The target is a DUF523 domain-containing protein from Bacillota: MLRRKKIIYTAHCVLNQNAVIRDWERAQGAFNSILKVLLDKNISIVQLPCPEFTFLGESRPPMTKKEYDTLEYRSICRKLATGVVHQMKEYLNNSYEIIGLLGIGGSPSCDTLGEKGVFIEELVNLMSAENIHLDYFDIPEHYIEGENEEVLKDLRSFILD

The starting design is a 63-residue minibinder: NPSADNLLLRLSAPEQLFAFGLYKYLERKAGREIDRETFEREFAGMSEAEQEAFLAEMRARRQ

The site comprises a helical patch at target Phe55 and Leu56, a loop from Ser59 to Thr64, and further helical residues including Glu67, Tyr68 and Glu72. The binder lays its first helix across this surface, while its third helix reaches target Leu56 and Ser59. All structures are computer models, and all effects on binding are predicted from them rather than measured. Each mutant alters the working design, the best binder sequence so far, and is compared with it.

## Position 18: isoleucine

Changing phenylalanine 18 to isoleucine gives a large predicted loss. The original ring, on the first helix, rests against target Leu56, Ser59, Arg60 and Pro61. Isoleucine is also hydrophobic, but probably cannot reproduce that broad, flat surface.

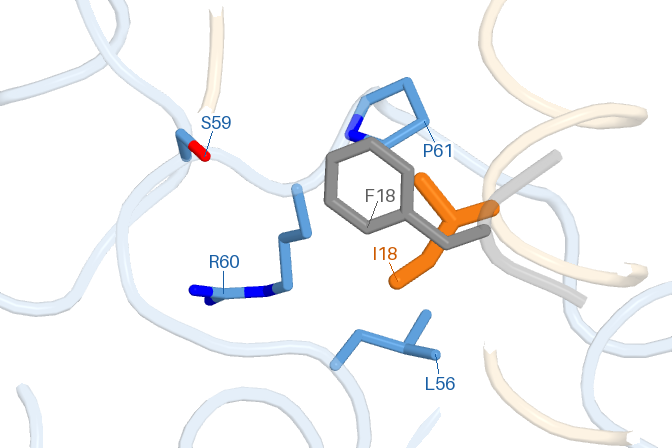
Phenylalanine 18 (gray) to isoleucine (orange), with target Leu56, Ser59, Arg60 and Pro61 (blue). Each close-up shows one of several predicted models, with close polar atoms joined by dashes; the text goes by what most predictions agree on, which may be fewer bonds.

## Position 21: isoleucine

Glycine 21 to isoleucine makes a much poorer predicted binder. This first-helix glycine just grazes target Pro61 and Met63, so a branched side chain may hold the helix away from the loop.

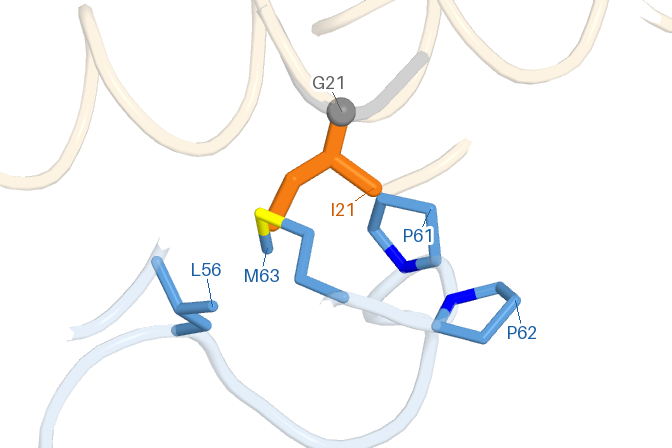
Glycine 21 to isoleucine, overlaid on the earlier pose, with target Leu56, Pro61, Pro62 and Met63.

## Positions 17 and 62

Leucine 17 to phenylalanine with arginine 62 to lysine produces a predicted loss. Binder Leu17 nestles among target Phe55, Leu56, Met63 and Tyr68, while binder Arg62 hydrogen-bonds to the backbone of target Leu56. A rigid ring may fit that cluster poorly, but the two effects cannot be separated.

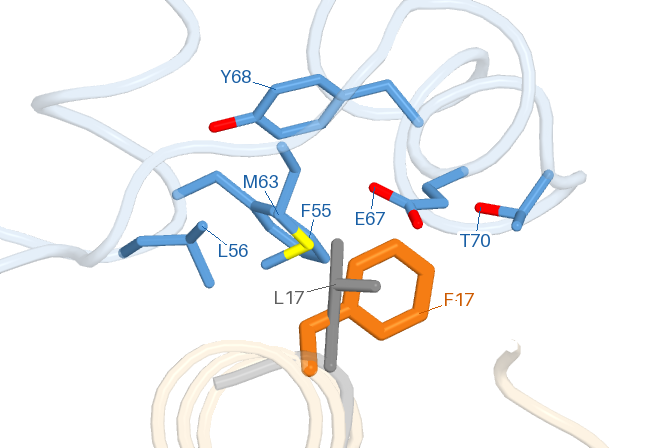
Leucine 17 to phenylalanine, with target Phe55, Leu56, Met63 and Tyr68.

## Position 17: arginine

Leucine 17 to arginine brings a large predicted loss. The likely cost is placing a charged group among the target's nonpolar side chains, where leucine is well accommodated.

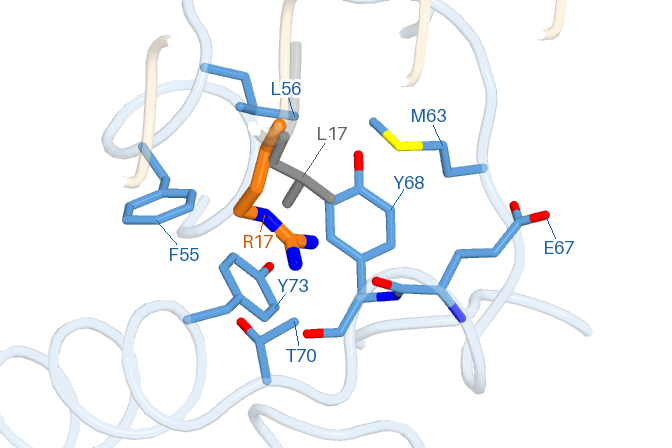
Leucine 17 to arginine, overlaid on the earlier pose, with target Phe55, Leu56, Met63 and Tyr68.

## Position 18: serine

The phenylalanine 18 to serine mutant is a far poorer predicted binder. Small, polar serine presumably leaves bare much of the target surface that the ring covers between Leu56 and Pro61.

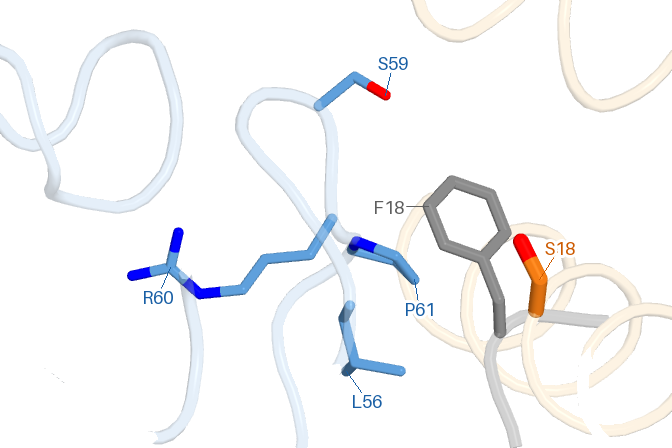
Phenylalanine 18 to serine, overlaid on the earlier pose, with target Leu56, Ser59, Arg60 and Pro61.

## Position 14: valine

Proline 14 to valine results in a predicted loss. The proline sits early in the first helix, against target Phe55. Its ring may both suit the aromatic surface and steady the helix start in a way valine cannot.

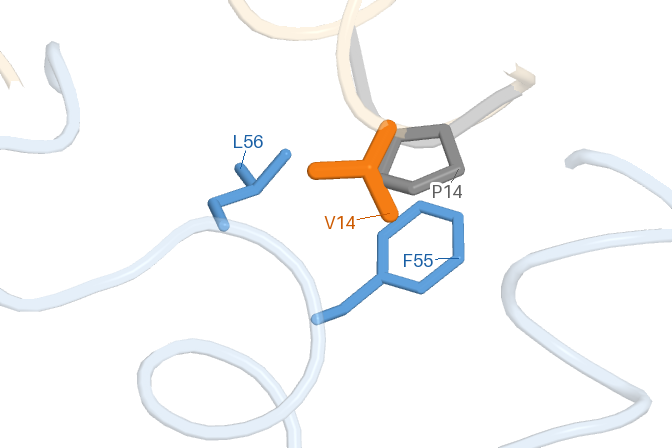
Proline 14 to valine, overlaid on the earlier pose, with target Phe55 and Leu56.

## Positions 17 and 24

Combining leucine 17 to lysine with lysine 24 to asparagine yields a poorer predicted binder. The first replacement brings charge to the target's hydrophobic cluster, and the second removes a salt bridge to target Glu67. Either could contribute.

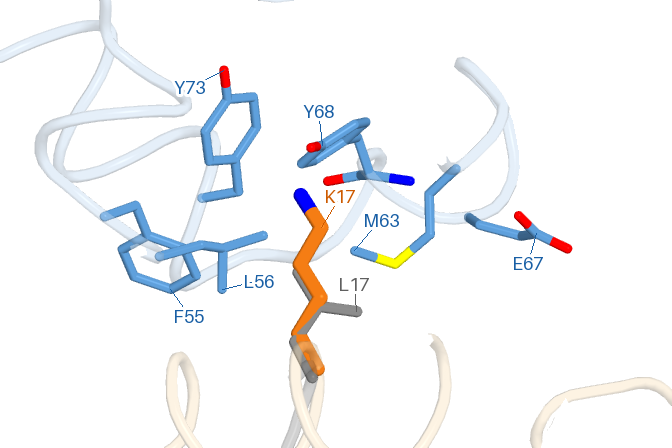
Leucine 17 to lysine, overlaid on the earlier pose, with target Phe55, Leu56, Met63 and Tyr68.

## Positions 13 and 18

Alanine 13 to lysine with phenylalanine 18 to histidine causes a large predicted loss. Binder Ala13 touches target Glu72, where lysine could in principle pair with the acid. Histidine keeps a ring at 18, though a smaller, more polar one. That may outweigh any charge benefit, but neither replacement is tested alone.

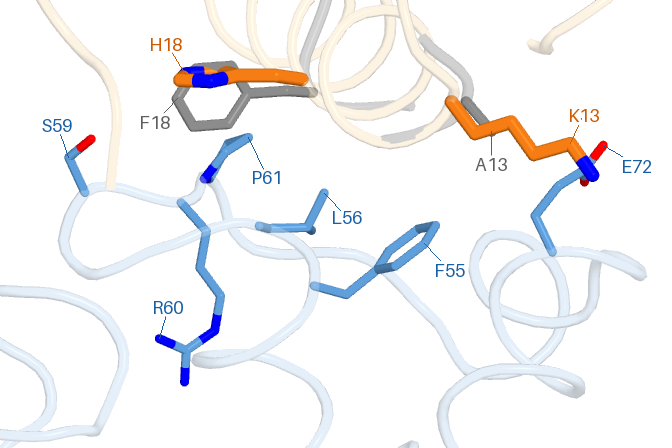
Alanine 13 to lysine and phenylalanine 18 to histidine, overlaid on the earlier pose, with target Leu56, Arg60, Pro61 and Glu72.

## Positions 61 and 62

Arginine 61 to tyrosine with arginine 62 to lysine gives a large predicted gain. The third-helix arginines hydrogen-bond to target Ser59 and Leu56, respectively. In their place, the tyrosine only brushes target Arg22 and Ser59, and the lysine lightly meets Ser59. These sparse contacts do not explain the gain, which belongs to the pair. Both replacements enter the working design.

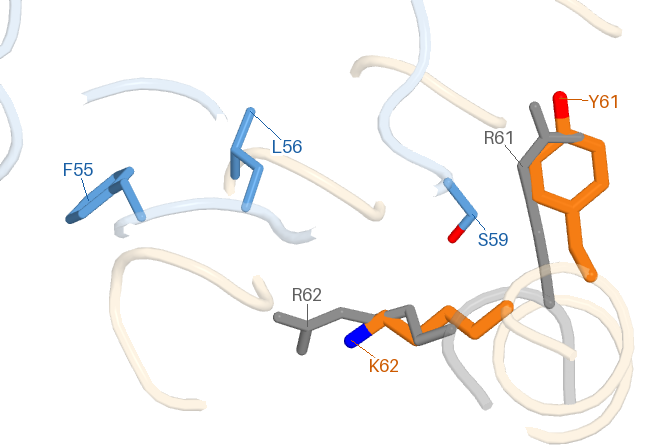
Arginine 61 to tyrosine and arginine 62 to lysine, with target Phe55, Leu56 and Ser59.

## Position 24: asparagine

Lysine 24 to asparagine, now on its own, makes a better predicted binder. The salt bridge to target Glu67 becomes a hydrogen bond, with packing retained. Elsewhere, binder Leu22 gains contact with target Pro61 and binder Tyr25 with target Pro61 and Pro62, while binder Leu17 loses target Tyr68. The shorter side chain may let the helix settle against the loop. The result also points to Lys17 as the liability in the earlier pairing, although the background differs. Asn24 is carried forward.

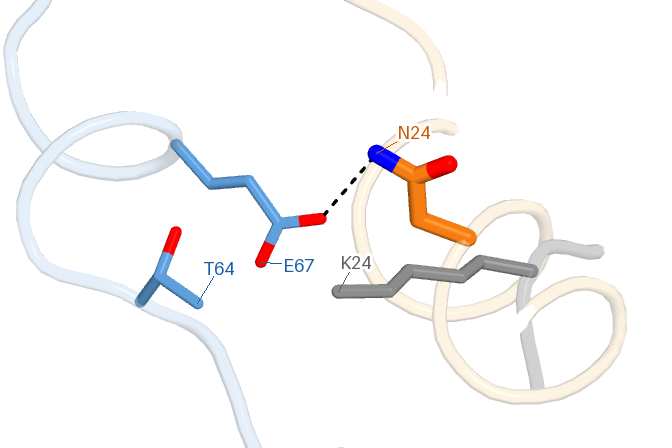
Lysine 24 to asparagine, with target Thr64 and Glu67.

## Positions 21 and 22

Glycine 21 to valine with leucine 22 to tryptophan leads to a large predicted loss. The glycine now skims target Pro61, Pro62, Met63 and Glu67, and the leucine leans on Pro61. Added bulk at either position could crowd the loop.

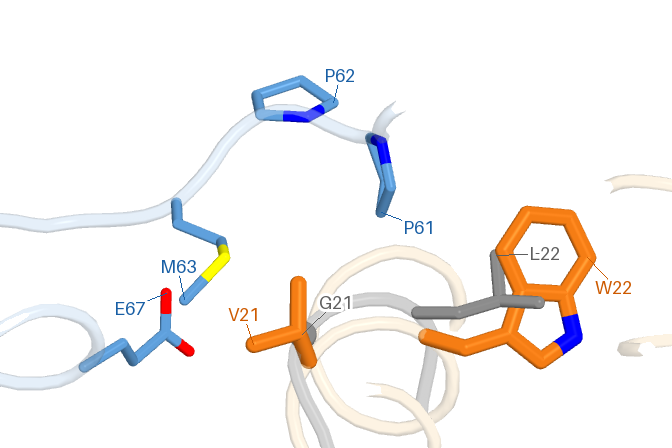
Glycine 21 to valine and leucine 22 to tryptophan, with target Pro61, Pro62, Met63 and Glu67.

## Position 18: glutamate

For phenylalanine 18 to glutamate, the predicted loss is large. Target Arg60 is nearby, but any attraction to it apparently fails to repay the loss of aromatic packing and the cost of partly burying a carboxylate.

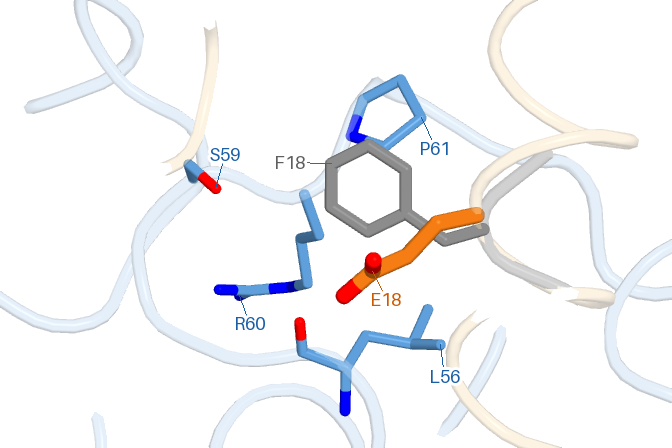
Phenylalanine 18 to glutamate, overlaid on the earlier pose, with target Leu56, Ser59, Arg60 and Pro61.

## Positions 14 and 18

Proline 14 to methionine with phenylalanine 18 to glutamine makes a much poorer predicted binder. Flexible chains replace the two rings that meet target Phe55 and the Leu56 to Pro61 surface. The single mutants at 18 suggest that losing phenylalanine could suffice.

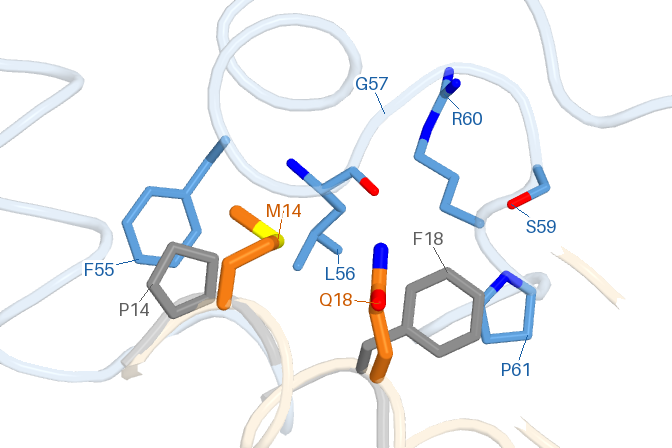
Proline 14 to methionine and phenylalanine 18 to glutamine, overlaid on the earlier pose, with target Phe55, Leu56, Arg60 and Pro61.

## Positions 13 and 14

Together, alanine 13 to aspartate and proline 14 to isoleucine incur a large predicted loss. Aspartate may repel target Glu72, and isoleucine, like valine, may substitute poorly for proline against target Phe55. Their shares are unresolved.

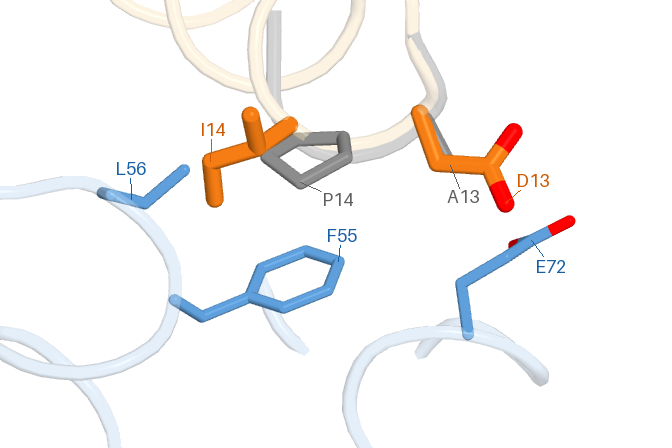
Alanine 13 to aspartate and proline 14 to isoleucine, overlaid on the earlier pose, with target Phe55, Leu56 and Glu72.

## Position 61: glutamine

The tyrosine 61 to glutamine mutant is a far poorer predicted binder. In the working design, the tyrosine has come to lie against target Pro61. Aromatic rings pack well with proline, and glutamine probably offers no equivalent surface.

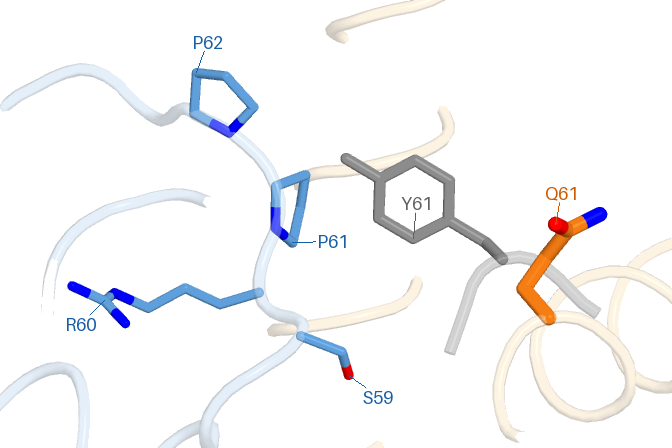
Tyrosine 61 to glutamine, with target Ser59, Arg60, Pro61 and Pro62.

## Position 22: glycine

Leucine 22 to glycine shows a large predicted loss. It deletes a side chain that contacts target Pro61, and glycine's flexibility may also loosen the first helix.

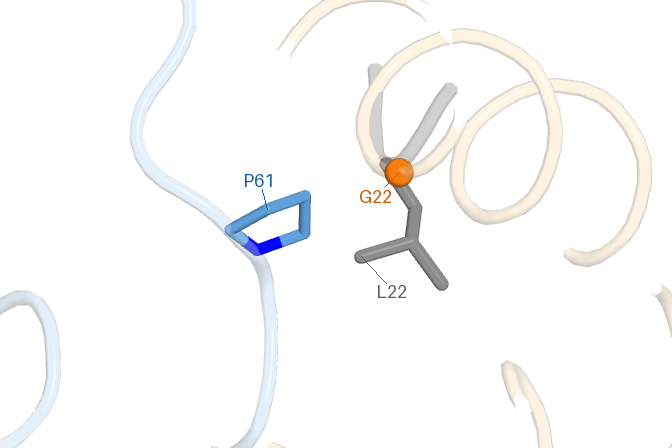
Leucine 22 to glycine, overlaid on the earlier pose, with target Pro61.

## What the predictions favor

The best design, a far better predicted binder than the start, carries Asn24, Tyr61 and Lys62: NPSADNLLLRLSAPEQLFAFGLYNYLERKAGREIDRETFEREFAGMSEAEQEAFLAEMRAYKQ

Its interface is modelled with confidence. Binder Lys62 lies against target Ser59 and makes a backbone hydrogen bond to target Arg22. Binder Arg28 forms a salt bridge with target Glu67, although binder Glu33 brings a like charge close by. None of the rejected mutants can be placed reliably on the target, so their explanations are inferences from the contacts they disturb.

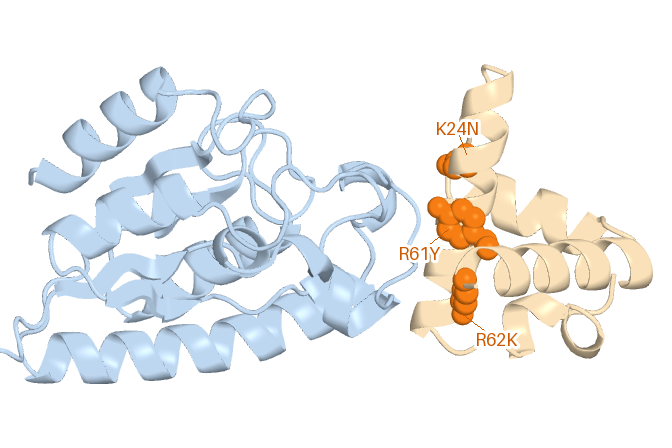
The final complex, with the target pale blue, the binder pale orange and side chains that differ from the start as orange spheres.

The predictions favor a closely fitted, largely nonpolar first helix: proline at 14 against target Phe55, leucine at 17 among target Phe55, Leu56 and Met63, and phenylalanine at 18 across the start of the loop. Glycine at 21 appears to leave needed room, while binder Leu22, Tyr25 and an aromatic residue at 61 gather around target Pro61. Near target Glu67, asparagine is preferred to lysine at 24, and lysine at 62 is supported only alongside Tyr61. The predictions disfavor positive charge at 17, branched side chains at 14 or 21, loss of the aromatic ring at 18 or 61, and removal of the side chain at 22.